Scientist: The target is an ABM domain-containing protein from Heyndrickxia: MNLYITTGTYEFLIKILNKYKDEQMLLMQNAQNSLIIHETMKKSVFGSPRTYEVINGKGNFPEEGYSVFYNIPISDEGKPVFEYHLQNSSQLIQTASGIRAFRFLKPKKGDTYIILTIWENEKDFSKWKLTDSYKTIINTPTVSGPLSSNTIFNGSPYESHYTIAKDEKK

The starting minibinder is: NLAFFEDRFRDLKERLERRARELGLRIRFRDDPEHPDRGFVYLSRNGLEVMWEIFSDQEDEAIANQFEIVAEYLLEQ

Backbone model:
């Protein structure tokens, strides 16, 4: 299963969404930009997608919600340990109040993994962020094997937050 | 640290600037001061503007392909 991400201005992306109505696509936006995620076994239809393998996940993409992308640059040496951690962390997210879907995303090119979580609302994510489950998942992506600490990261982790946008005829 | 579009993508930026002029489009580039591994590209025509992100690990040809797709959209408006 692949997940493709493309960013762009809302009006441009809504035309793509309407062109590919049969595809599993989700449009999201924040103050900076808009994006589409596309989950499929097929090749991307985007011009310059960021391309990911879905290595674990649960839930269907909702029509409404609050999405959080946790972006984690990982060194080549750290990838096996980090992927093992992600594959064993689904229960910590799956049981969170208000969770609708999540995906652990391995980059096909580059070094940045994504933990994608989709919530009923922002408040549910904010509550989860205070839990030990959040700390275990987010901080444990920083836990090292024998070659520890700075050899795992190729950059600082960062979050991006989005609200799911409705596909409206206008 | 060097600016995203003055280091990693210097030649691509110049290529896209030339291509935009050929098509009658305006292009501009913006670094992300908080995330040096990404930047923003803005392409516009007649007051209509499309923006998208690019990342330092993307290939130049993939970014150029996205530019052409956005350019086609703008020219059809």
């Amino acid at each position: 299963m692949n997940l493709y991400i493309t960013t762009g201005t809302y009006e441009f992306l809504i035309k793509i969404l309407n062109k590919y109505k049969d595809e599993q696509m989700l449009l999201m936006q924040n103050a900076q930009n808009s994006l589409i995620i596309h989950e499929t076994m097929k090749k991307s239809v985007f011009g310059s997608p960021r391309t990911y393998e879905v290595i674990n996940g649960k839930g269907n993409f909702p029509e409404e919600g609050y999405s959080v992308f946790y972006n984690i640059p990982i060194s080549d040496e750290g990838k096996p340990v980090f992927e093992y951690h992600l594959q064993n962390s689904s229960q910590l997210i799956q049981t969170a109040s208000g969770i609708r879907a999540f995906r652990f995303l391995k980059p096909k090119k580059g070094d940045t993994y994504i933990i994608l979580t989709i919530w009923e609302n922002e408040k549910d994510f904010s509550k989860w962020k205070l839990t030990d489950s959040y700390k275990t998942i987010i901080n444990t992506p920083t836990v090292s094997g024998p070659l520890s600490s700075n050899t795992i990261f190729n950059g600082s982790p960062y979050e991006s937050h989005y609200t799911i946008a409705k596909d409206e005829k206008k | 640290n060097l600016a995203f579009f003055e280091d990693r993508f210097r030649d691509l930026k110049e290529r896209l600037e030339r291509r935009a002029r050929e098509l009658g489009l305006r292009i501009r580039f913006r670094d992300d001061p908080e995330h040096p591994d990404r930047g923003f590209v803005y392409l516009s025509r007649n007051g209509l503007e499309v923006m998208w992100e690019i990342f330092s690990d993307q290939e130049d040809e993939a970014i150029a392909n996205q530019f052409e797709i956005v350019a086609e959209y703008l020219l059809e408006q």

Colleague: All structures and binding outcomes here are computer predictions, not measurements.

Scientist: Does the binder hold the target more tightly with Asn65→Arg?

Colleague: Yes, it is predicted to bind more tightly. Asn65, in the binder's second helix, only grazes the target's Gly47. The longer arginine hydrogen-bonds to that glycine's backbone, which probably accounts for the gain. This candidate becomes the incumbent, the design that further changes build on.

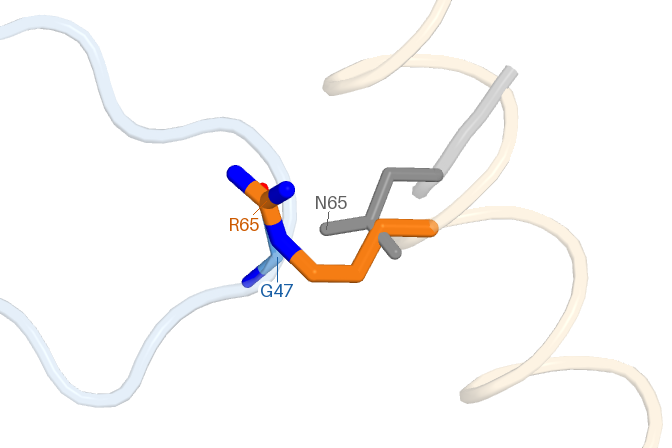
Asn65→Arg beside target Gly47, with the old side chain gray, the new one orange and the target blue. Throughout, dashed lines are the polar contacts of just the one model drawn; a bond that most other predictions lack is treated as absent in the text.

Scientist: If we introduce Ile63→Thr and Glu76→Trp, should the binder improve?

Colleague: No, expect a steep decline. These second-helix residues only brush the target's Ser48 and Lys15, respectively, yet the candidate has no reliable placement on the target. Such light contacts don't explain the loss.

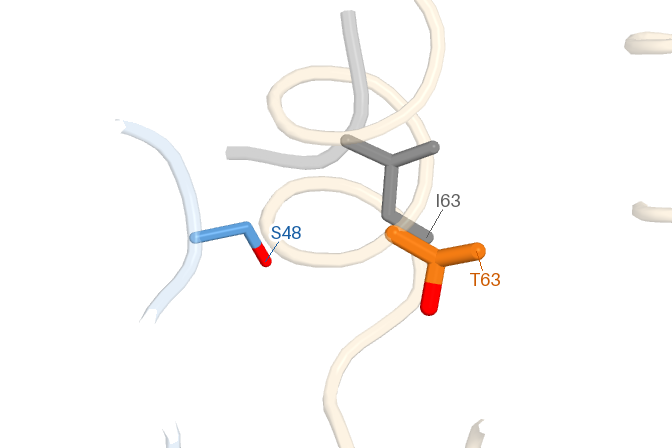
Ile63→Thr with target Ser48.

Scientist: What would you anticipate from Glu53→Ile with Gln66→Met?

Colleague: A decline in predicted binding. Glu53, on the binder's third strand, rests against target Thr7, bonds to it through the backbone, and hydrogen-bonds to target Asn33. Binder Gln66 lies against the target's Gly47 and Ser48, bonding to the glycine's backbone, which methionine's side chain cannot do. The candidate docks differently, with Ile53's backbone bonding to target Asn139 and Met66 against target His85, Asn139 and Pro141.

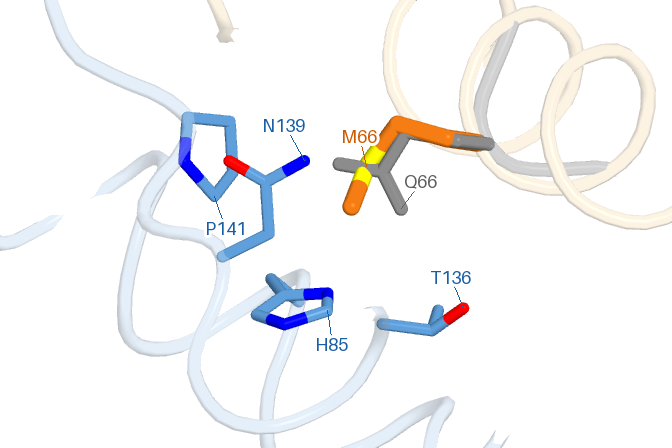
Gln66→Met with target His85, Thr136, Asn139 and Pro141, the old binder overlaid on the candidate's pose.

Scientist: How would you characterise Arg65→Thr plus Glu76→Asn?

Colleague: Strongly unfavourable in the prediction, with no dependable bound arrangement. Threonine is probably too short to keep arginine's bond to target Gly47, though the change near target Lys15 may contribute too.

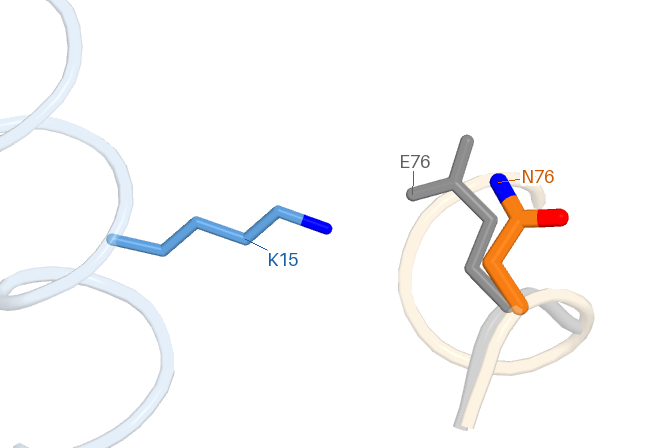
Glu76→Asn near target Lys15, overlaid on the incumbent's pose.

Scientist: Does Gln58→Arg tend to improve or spoil binding?

Colleague: It is predicted to spoil it badly. Gln58, in a binder loop, hydrogen-bonds to the backbone of target Ser48, and with arginine no convincing complex emerges. A larger, positive side chain may sit poorly near the target's Arg50.

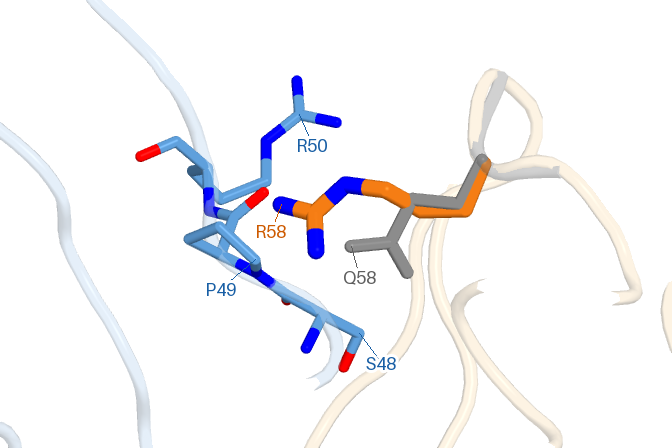
Gln58→Arg with target Ser48, Pro49 and Arg50, overlaid on the incumbent's pose.

Scientist: Does a candidate with Glu53→Met and Tyr73→Arg bind more tightly than the incumbent?

Colleague: No, computed binding is far weaker, and the docking is uncertain. Tyr73, in the binder's second helix, lies against target Phe12 and Lys15. Arginine would replace that aromatic ring with a positive charge near a lysine, while methionine would give up the bond to target Asn33. Either could hurt.

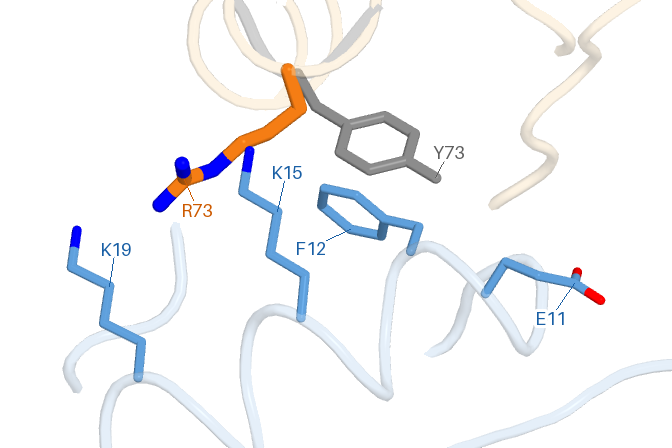
Tyr73→Arg with target Glu11, Phe12, Lys15 and Lys19, overlaid on the incumbent's pose.

Scientist: Should we expect an improvement from Tyr73→Trp alone?

Colleague: No, expect a large decline, with no trustworthy placement. Being aromatic is apparently not enough against target Phe12 and Lys15. Tryptophan may be too bulky, or tyrosine's hydroxyl may matter.

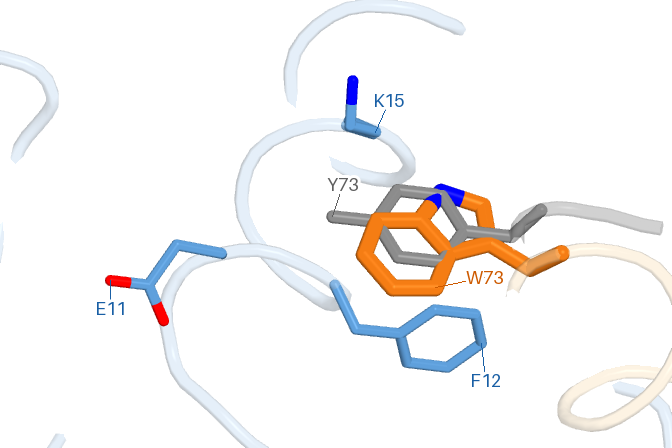
Tyr73→Trp with target Glu11, Phe12 and Lys15.

Scientist: What outcome do you anticipate for Glu53→Ile with Ala62→Met?

Colleague: A sharp fall in predicted binding. The small Ala62, in the binder's second helix, nestles against target Ser48, and the isoleucine cannot keep glutamate's bond to target Asn33. With no settled complex to inspect, I can't assign the loss to either change.

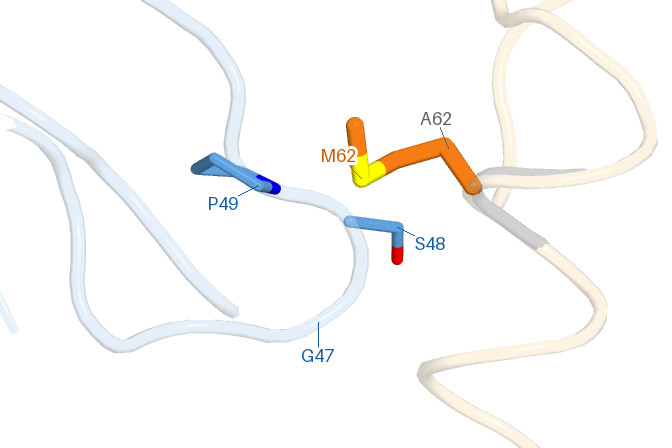
Ala62→Met with target Gly47, Ser48 and Pro49, overlaid on the incumbent's pose.

Scientist: Characterise the effect of His35→Arg together with Glu53→Ile.

Colleague: Very unfavourable: modelled binding suffers greatly. In the incumbent, the loop residue His35 leans on target Tyr158, while Glu53 engages target Thr7 and Asn33. Altering both patches leaves the binder's position unresolved, so the cause is unclear.

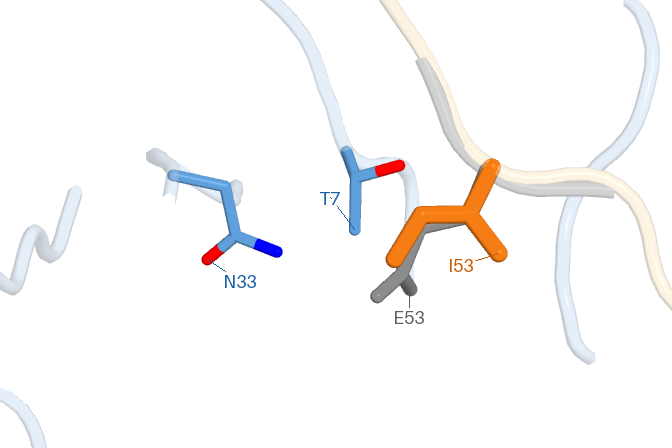
Glu53→Ile with target Thr7 and Asn33, overlaid on the incumbent's pose.

Scientist: Do His35→Tyr and Trp52→Gln help or spoil binding?

Colleague: They are expected to spoil it. Tyr35 still meets target Tyr158. On the binder's third strand, Trp52 skims target Thr7, Gly8 and Ser48, whereas Gln52 lies against target Phe12. Binder Glu49 and Glu53 lose their backbone hydrogen bonds to target Thr9 and Thr7, respectively. Glu53 gains a different bond to Thr7, and binder Gln58 gains one to target Ser48, but the strand seems less well seated.

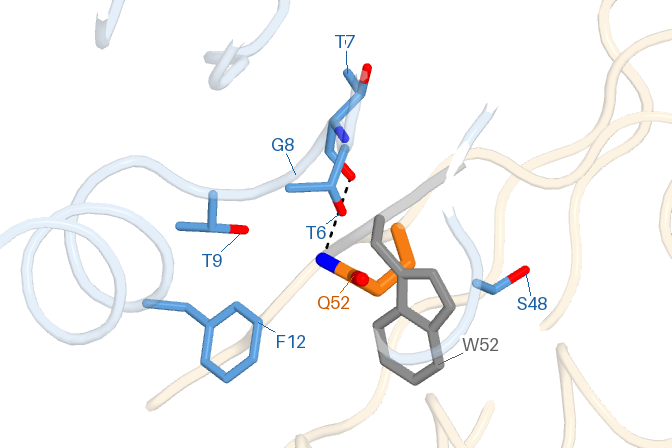
Trp52→Gln with target Thr6, Thr7, Gly8, Thr9, Phe12 and Ser48.

Scientist: Is binding tighter with Glu59→Asn and Arg65→Val?

Colleague: No, it is predicted to be much weaker, without a credible docking. Neutral asparagine cannot keep the binder loop's salt bridge to target Lys109, and valine's side chain cannot hydrogen-bond to target Gly47. Both losses plausibly matter.

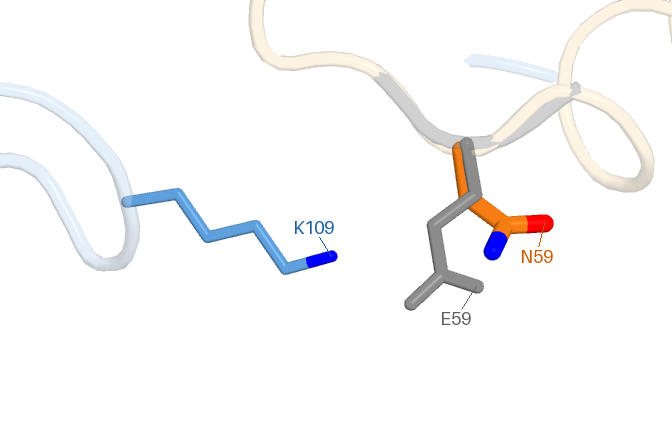
Glu59→Asn with target Lys109, overlaid on the incumbent's pose.

Scientist: If we introduce Asp57→Leu and Glu76→Gln, should the binder improve?

Colleague: No, expect a major decline, again with no reliable complex. Asp57, in the same binder loop, forms a salt bridge with target Arg50 that leucine cannot make. Gln76 also removes a negative charge near target Lys15, so poorer charge pairing is a reasonable guess.

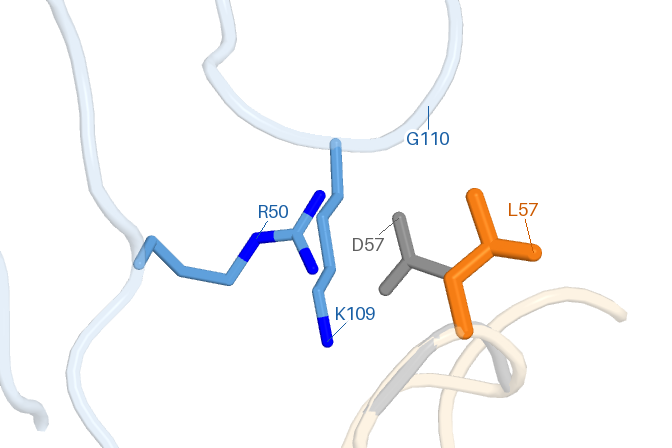
Asp57→Leu with target Arg50, Lys109 and Gly110, overlaid on the incumbent's pose.

Scientist: What would you anticipate from Met51→Lys with Ile69→Leu?

Colleague: An improvement in predicted binding. On the binder's third strand, Lys51 keeps the backbone bonds to target Thr9. Where methionine simply rests on target Asn33, lysine hydrogen-bonds to it and to the backbone of neighbouring Gln32. In the second helix, Ile69 sits against target Phe12, while Leu69 only grazes that ring and target Gly47. The new polar bonds are the likelier cause, though neither change is isolated. Both join Arg65 in the incumbent.

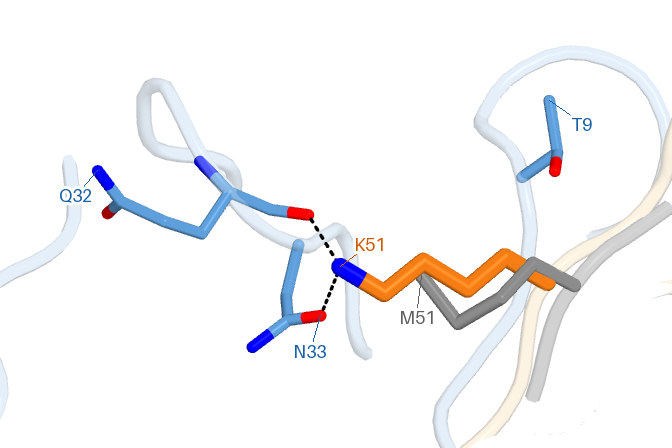
Met51→Lys with target Thr9, Gln32 and Asn33.

Scientist: How would you characterise Glu53→Ile with Ala62→Gln?

Colleague: Favourable: modelled binding improves, and both changes enter the incumbent. Ile53 loses the bond to target Asn33 but keeps the backbone bond and packing with target Thr7. Gln62 lies against target Ser48, as alanine does. Isoleucine suits strands, but these contacts don't explain the gain. Ile53 also appears in earlier losing candidates, so its value may depend on its company, perhaps Lys51 now bonding to Asn33.

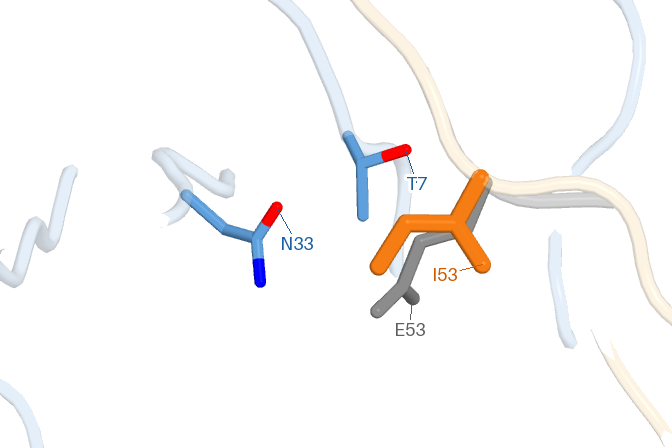
Glu53→Ile with target Thr7 and Asn33.

Scientist: Does His35→Arg by itself tend to improve or spoil binding?

Colleague: It seems to do neither in the prediction. Arginine stays against target Tyr158 and adds a hydrogen bond to it, but binder Trp52 loses its packing on target Thr7, possibly cancelling the benefit. The incumbent keeps His35.

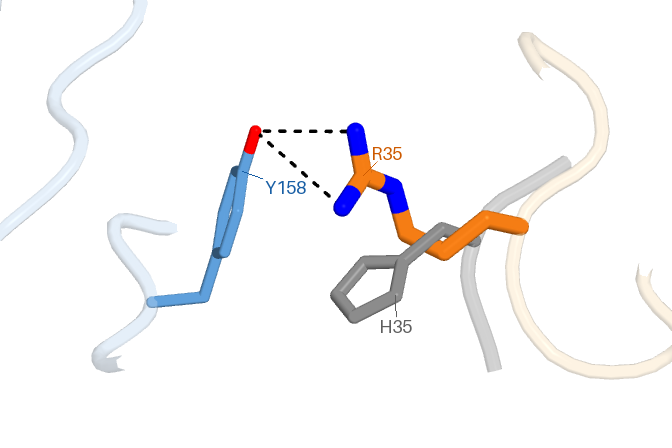
His35→Arg with target Tyr158.

Scientist: Which design comes out best overall?

Colleague: The one carrying Met51→Lys, Glu53→Ile, Ala62→Gln, Asn65→Arg and Ile69→Leu. It is predicted to bind far better than the start, with a confidently modelled interface.

Its sequence is: NLAFFEDRFRDLKERLERRARELGLRIRFRDDPEHPDRGFVYLSRNGLEVKWIIFSDQEDEQIARQFELVAEYLLEQ

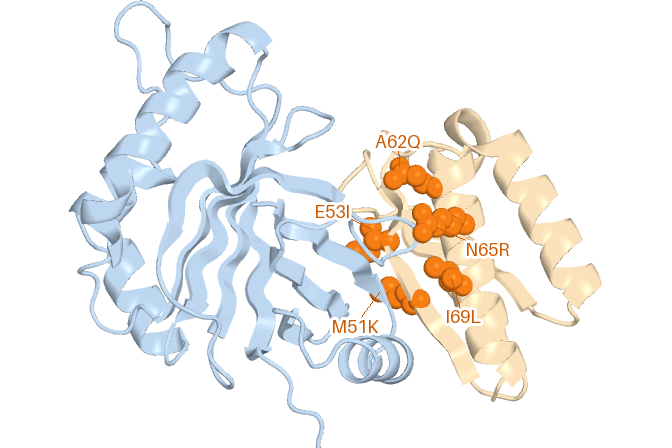
The whole final complex, with the target pale blue, the binder pale orange and side chains that differ from the start as orange spheres.

Scientist: So what does this target want from a binder?

Colleague: The predictions favour a binder strand, positions 49 to 53, whose backbone bonds to target Thr7 and Thr9. Along it, Lys51 offers hydrogen bonds to target Gln32 and Asn33, while Trp52 and Ile53 cover Thr7. They also favour acidic residues at binder positions 57 and 59, facing target Arg50 and Lys109, and the polar Gln62, Arg65 and Gln66 along the target's Gly47–Ser48 loop. In the final model, Gln66 supplies hydrogen bonds there and Arg65 simply rests on Gly47. Nonpolar and aromatic side chains complete the fit, with binder Val50 and Tyr73 on target Phe12, Phe55 on target Arg50, and His35 on target Tyr158.

The clearest things to avoid are arginine at binder position 58 and tryptophan at 73. The predictions also disfavour removing the loop's acids, shortening Arg65, or replacing Trp52, Gln66 or Glu76, though that evidence comes only from paired changes.